# Fitting a nanobody to a helical face of lysozyme

A helical surface that mixes hydrophobic side chains with serines and charged residues poses a chemical problem: a binder has to cover the greasy parts while leaving the polar groups either paired or open to water. The target here, lysozyme from Candidatus Liberibacter solanacearum, presents such a surface to a nanobody. All structures and effects on binding described below are computed, not measured at the bench.

Target sequence: MAITEQQADDLLKWDVSKCLSQVFTVSPILIHAGENRISAIGDFVFNFGIGRYRASALRKCVDAEDWVTASHEIRKWVFAGGKKLNGLVLRGEVEAELLLKN

Starting nanobody: EVQLLESGGGEVQPGGSLRLSCAASGFTLSDYVNSWYRQAPGKQREWVSTILLDGVTFYAESVKGRFTISRDNAKNTLYLQMSSLRAEDTAVYYCATYPVRLLGGRFLFAGQYWGQGTLVTVKP

Modelled complex:
Amino acid sequence: MAITEQQADDLLKWDVSKCLSQVFTVSPILIHAGENRISAIGDFVFNFGIGRYRASALRKCVDAEDWVTASHEIRKWVFAGGKKLNGLVLRGEVEAELLLKN
Amino acid sequence: EVQLLESGGGEVQPGGSLRLSCAASGFTLSDYVNSWYRQAPGKQREWVSTILLDGVTFYAESVKGRFTISRDNAKNTLYLQMSSLRAEDTAVYYCATYPVRLLGGRFLFAGQYWGQGTLVTVKP
Repeated sequence: MAITEQQADDLLKWDVSKCLSQVFTVSPILIHAGENRISAIGDFVFNFGIGRYRASALRKCVDAEDWVTASHEIRKWVFAGGKKLNGLVLRGEVEAELLLKN
Repeated sequence: EVQLLESGGGEVQPGGSLRLSCAASGFTLSDYVNSWYRQAPGKQREWVSTILLDGVTFYAESVKGRFTISRDNAKNTLYLQMSSLRAEDTAVYYCATYPVRLLGGRFLFAGQYWGQGTLVTVKP
């Protein structure tokens, strides 16, 4: 069964909403840290899962509002299955930039 | 033609209650993150409450237990039920919505829409 572009967009919105709920529960400071910082951490959790975020040095930096150190920590997440992936490197650079824009 | 229009503000005695409304047009509120903010005279705008697409709610510590955010999807309207009001709650209250989308596999908020505000005055 084919789905429309709108139906696919709607499914992505629900996945994003679940991701945001997890992020705000773990790091409530993000609720009002600005859209760029929310986007960065939301994107991170969407890619790596809330469990890895919760246990991470990144989360500690976010909770301390240390955005410079957070930008360095978020860049470190570049491996999947033991391999450094270019897509994850590019993801991390975008997320790090967003953490510093606010 | 995206628009958010707040209403329901007014003057109230301490301990009183008000219900604020935010009617949305040009988009569906439940597809986005919706929030209330407030700005008291001479102060920075501060966050009050947020409701997510799935209905999960968050509150600033200063309003927990006194304010309730809700959304009526059939009316495309966001609400803030305020009770046990105090003088420090005096402010212009704004609703805001955050379009959330993925661009090229990235999770981004793409701008904000704001209403023009409704004044709540809690008399001394």

Numbering runs sequentially along each chain, without an antibody scheme. At the start, the nanobody's CDR3 lays L102, F107 and F109 across a target patch that includes V16, L20, I38 and F46, while CDR2 and framework cover target F24 and I31. Each round makes one replacement in the working design, the best nanobody so far.

## Round 1: V100S

V100S, in CDR3, is predicted to improve binding and enters the working design. Serine rests against target V16 just as valine does, while binder L52 gains contact with target T25 and binder L53 with target S21. The smaller side chain may let the neighbouring loop settle differently against the target.

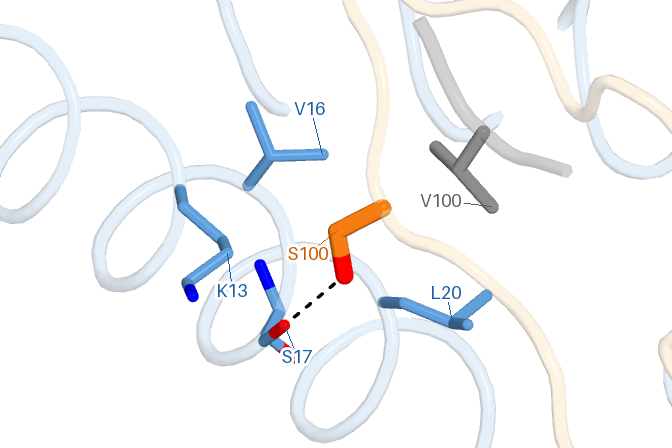
V100S near target K13, V16, S17 and L20, with the old side chain in gray, the new one in orange and target residues in blue. Here and below, any dashes link polar atoms that lie close in one sampled model; the description keeps to bonds found in a majority of the models.

## Round 2: L53V

L53V, in CDR2, gives a predicted loss, so leucine stays. Leucine lies against target S17 and S21, whereas the valine variant cannot be placed reliably on the target. Valine is shorter and branches closer to the backbone, so it may lack the necessary reach.

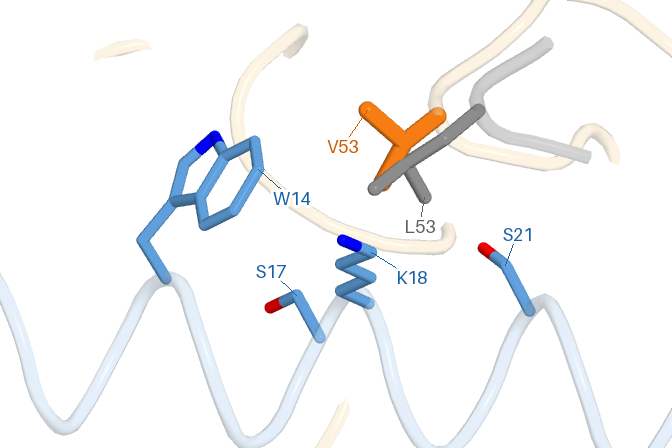
L53V beside target W14, S17, K18 and S21.

## Round 3: V33Q

V33Q, in CDR1, is predicted to impair binding severely and is dropped. Valine touches target L20, S21 and F24, a largely hydrophobic patch. The variant has no dependable modelled complex, but a longer, polar side chain is plausibly hard to accommodate there.

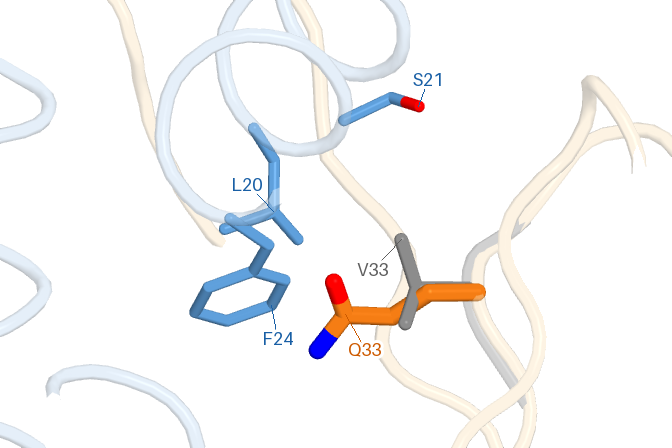
V33Q laid onto the earlier design's pose, with target L20, S21 and F24.

## Round 4: V33A

V33A brings a large predicted loss, and valine is retained. Alanine offers only a methyl group to the patch around target L20 and F24, and the variant's placement is uncertain. Taken with the glutamine result, this suggests that both the size and the nonpolar character of valine matter.

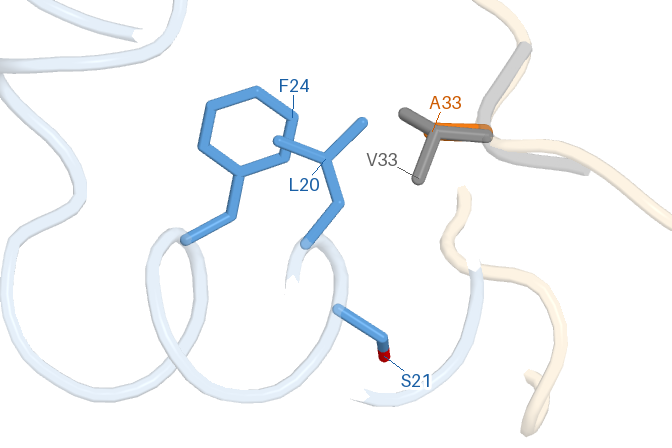
V33A facing target L20, S21 and F24.

## Round 5: L53P

L53P is predicted to diminish binding sharply and is set aside. No trustworthy arrangement emerges to compare with leucine's contacts at target S17 and S21. Proline shortens the reach, removes the backbone NH and constrains the CDR2 loop, any of which could contribute.

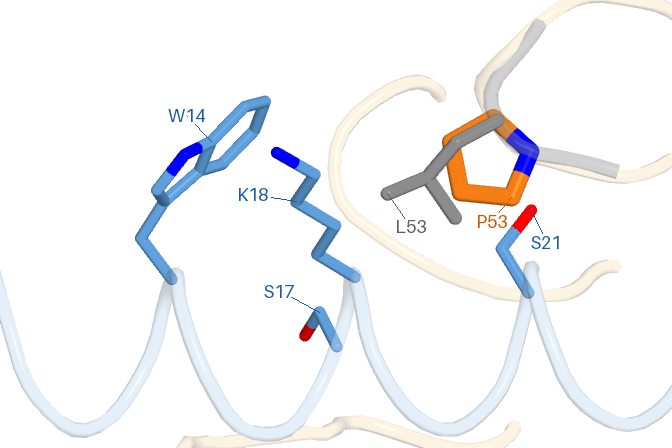
L53P laid onto the earlier design's pose, with target W14, S17, K18 and S21.

## Round 6: F107Y

F107Y, in CDR3, is predicted to impair binding and is not kept. Phenylalanine sits among target V16, C19, L20, G42, D43 and F46, with a backbone hydrogen bond to D43. The tyrosine variant's position is unresolved. Its extra hydroxyl may be too bulky or too polar for this enclosed spot.

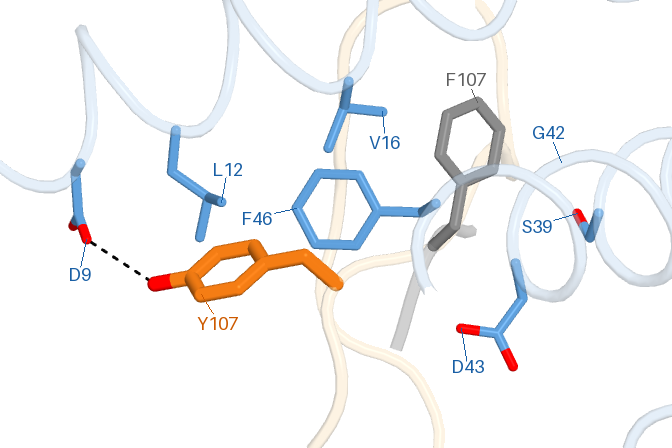
F107Y among target D9, L12, V16, S39, G42, D43 and F46.

## Round 7: L53Y

For L53Y the result is a predicted loss, leaving the working design unchanged. An aromatic ring replaces the leucine at target S17 and S21, and the complex is no longer modelled with confidence. Since smaller side chains also fare worse, leucine's particular shape seems to count.

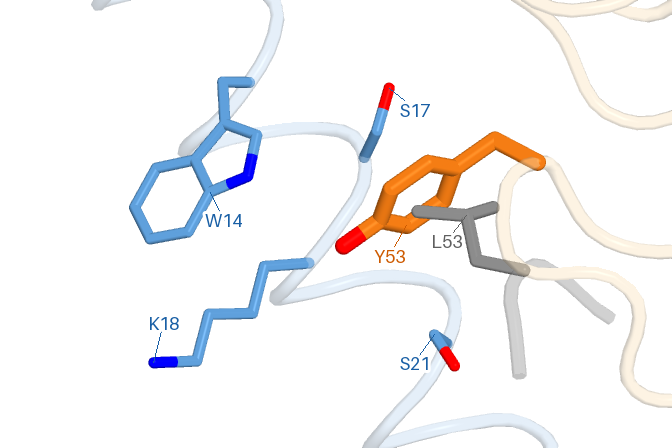
L53Y beside target W14, S17, K18 and S21.

## Round 8: G111A

G111A, in CDR3, is predicted to boost binding and is carried forward alongside V100S. Glycine only grazes target E35, whereas alanine makes a backbone hydrogen bond to it. Alanine allows fewer backbone conformations and may hold the loop in a shape suited to that bond.

Elsewhere, binder D31 gains a salt bridge with target K13 and gives up a backbone hydrogen bond to target S17. Binder L52 and L53 pick up target S21 and K13 respectively, while binder V33 loses target F24 and binder T50 loses target I31. The benefit may therefore be spread across the interface.

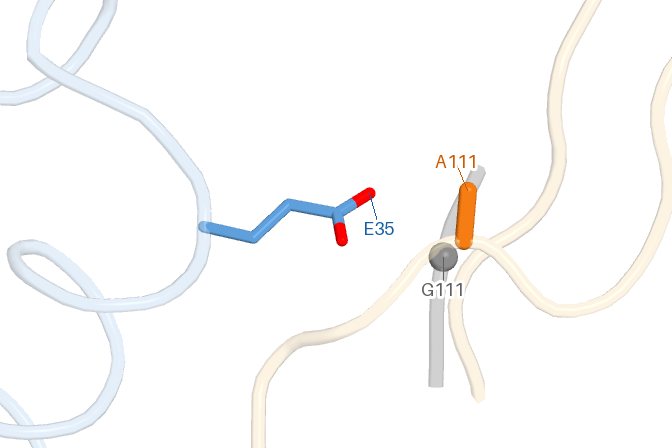
G111A next to target E35.

## Round 9: L53V

L53V, now tried with binder A111 in place, produces a large predicted loss and is discarded. Leucine here spans target K13, W14 and S17, with a backbone hydrogen bond to S17. Valine keeps only the packing against S17, and its backbone bonds to target S21 instead. Target K13 also loses its salt bridge with binder D31 and its packing with binder S100, suggesting that leucine helps position its neighbours.

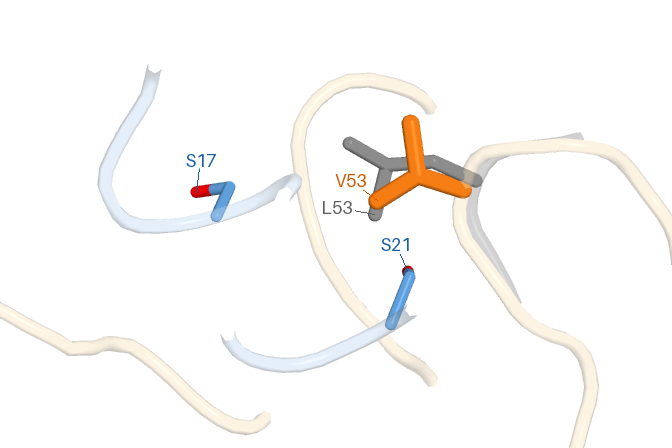
L53V with target S17 and S21, the old binder laid onto the new pose.

## Round 10: S100I

S100I is predicted to impair binding greatly, so serine remains. Serine by now hydrogen-bonds to the target backbone at K13 and S17. Isoleucine has no hydroxyl to do this and merely brushes target V16 and L20. Binder L52 and D54 gain contacts, but binder L53 loses target W14, binder L102 loses target F46, and binder A111 loses its bond to target E35. The added bulk probably prevents a close approach to the helix.

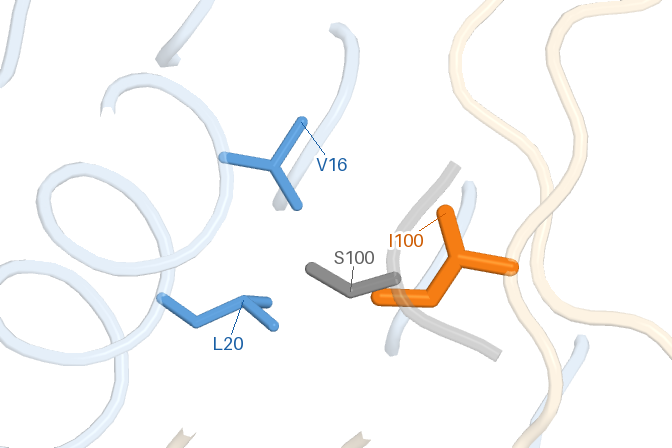
S100I with target V16 and L20, the old binder laid onto the new pose.

## Round 11: A110Y

A110Y, in CDR3, yields a predicted gain and joins V100S and G111A in the working design. Alanine hardly reaches target E35, while tyrosine lies along target E35, N36 and S39 and hydrogen-bonds to N36. Binder F107 also trades contact with target S39 for target F46. A broad ring with a polar tip appears well matched to this polar stretch.

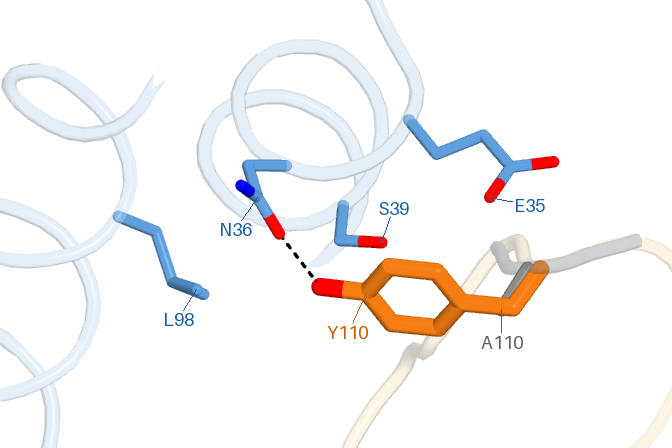
A110Y with target E35, N36, S39 and L98.

## Round 12: L53V

L53V, this time with binder Y110 present, is predicted to diminish binding markedly and is not adopted. Valine again fails to reach target K13 and W14, and the backbone hydrogen bond moves from target S17 to S21. Binder S100 loses both its packing and its hydrogen bond at target K13. A new contact between binder L52 and target F24 apparently does not compensate.

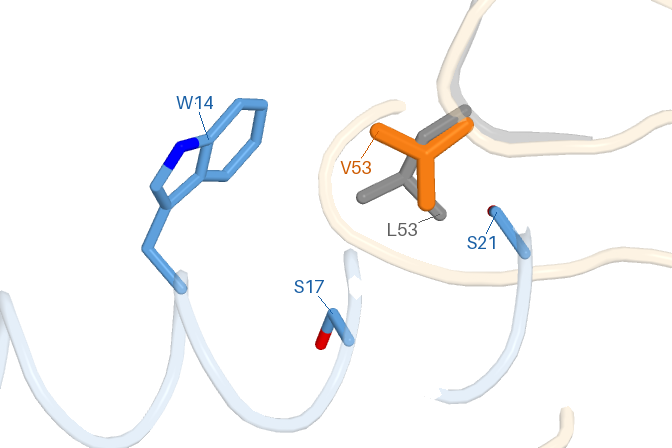
L53V with target W14, S17 and S21, the old binder laid onto the new pose.

## Round 13: Y98H

With Y98H, in CDR3, comes a large predicted loss, and tyrosine is kept. Tyrosine leans on target E35, which the smaller histidine scarcely meets. Binder D54 gains target W14, but binder S100 loses its hydrogen bonds to the target backbone and binder L102 loses target V16. The larger ring may brace CDR3 as well as touching the target.

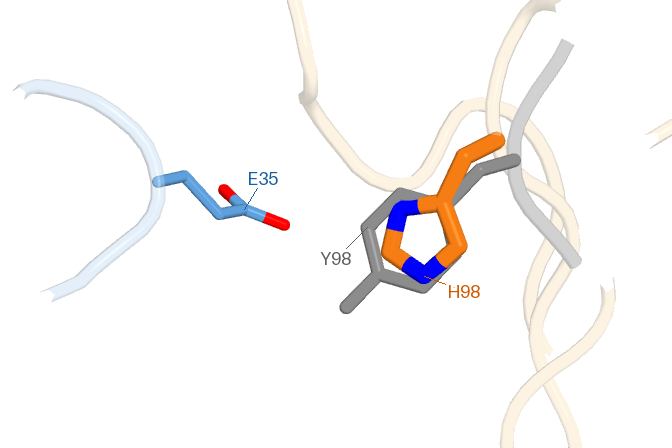
Y98H next to target E35.

## Round 14: D54N

D54N, in CDR2, is predicted to impair binding heavily and is left out. Aspartate makes only glancing contact with target W14, and the asparagine variant has no reliable placement. The replacement removes a negative charge with little change in shape, but the contacts do not explain so large an effect.

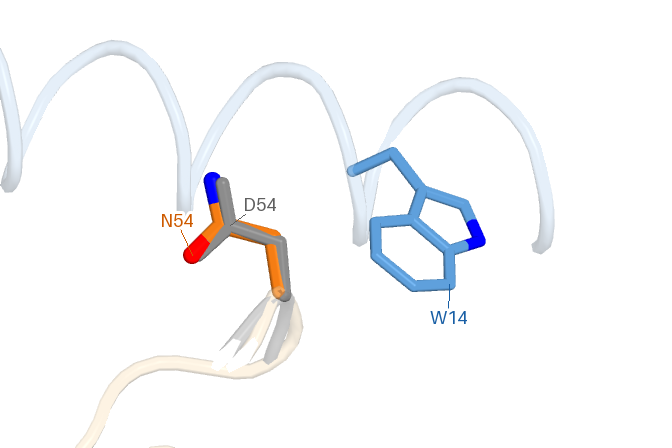
D54N laid onto the earlier design's pose, with target W14.

## Round 15: S100I

S100I, retried in the design carrying Y110, gives a large predicted loss and is rejected. Isoleucine now packs against target K13 and V16, but serine's hydrogen bonds are gone. So are binder D31's salt bridge and binder L53's contact with target K13 and backbone bond to target S17. Although binder D54 and F107 gain contacts, extra packing seems a poor exchange for this polar network.

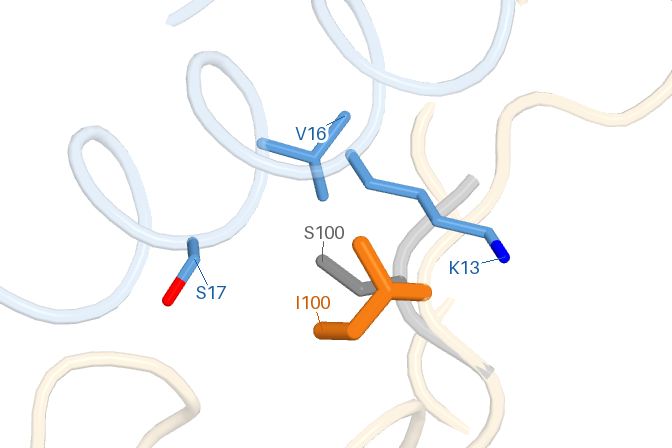
S100I near target K13, V16 and S17.

## Round 16: L52D

L52D, in CDR2, is predicted to diminish binding steeply, and leucine stays. Leucine covers target L20 and S21, while the aspartate variant cannot be positioned with any certainty. A likely reason is the cost of stripping water from a carboxylate beside a hydrophobic side chain.

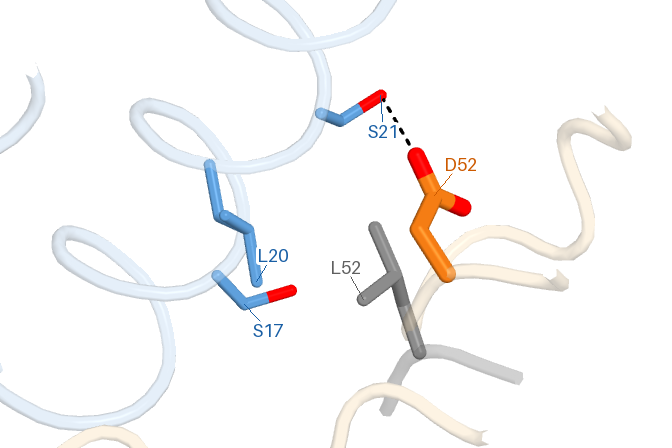
L52D facing target S17, L20 and S21.

## The resulting design

The best design overall carries V100S, A110Y and G111A, all in CDR3. It shows a large predicted gain over the starting nanobody, and its interface is modelled with confidence.

Final nanobody: EVQLLESGGGEVQPGGSLRLSCAASGFTLSDYVNSWYRQAPGKQREWVSTILLDGVTFYAESVKGRFTISRDNAKNTLYLQMSSLRAEDTAVYYCATYPSRLLGGRFLFYAQYWGQGTLVTVKP

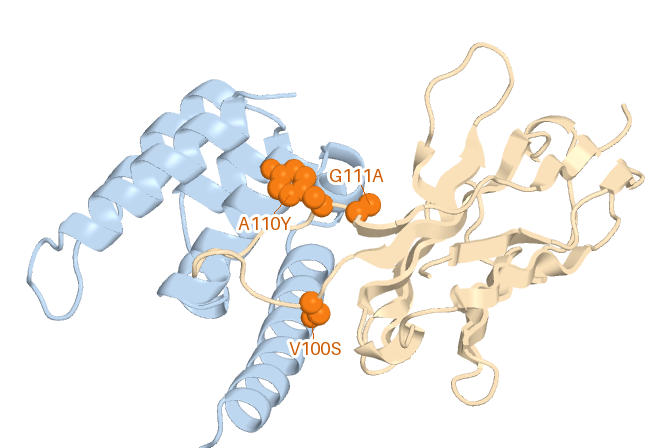
The whole final complex, with the target in pale blue, the binder in pale orange and the side chains that differ from the start as orange spheres.

## What this target wants from a binder

The predictions favor a hydrophobic core in which binder L102, F107 and F109 cover the patch around target V16, L20, I38 and F46. Binder L52 adjoins it, and binder W47 and F58 extend the interface to target I31. Of these positions only 52 and 107 are varied, and they prefer leucine to aspartate and phenylalanine to tyrosine.

Around that core, the models favor a small hydrogen-bonding serine at binder position 100, tyrosines at 98 and 110 against target E35, and alanine over glycine at 111. Leucine at binder position 53 outperforms every alternative tried and may help sustain the salt bridge between binder D31 and target K13.

The binder changes to avoid, by these predictions, are added polarity at 52 or 107, branched hydrophobic bulk at 100, histidine at 98, and valine, proline or tyrosine at 53. Binder V33 and D54 are also best retained: neither is prominent in the final interface, yet each replacement tried there brings a large predicted loss.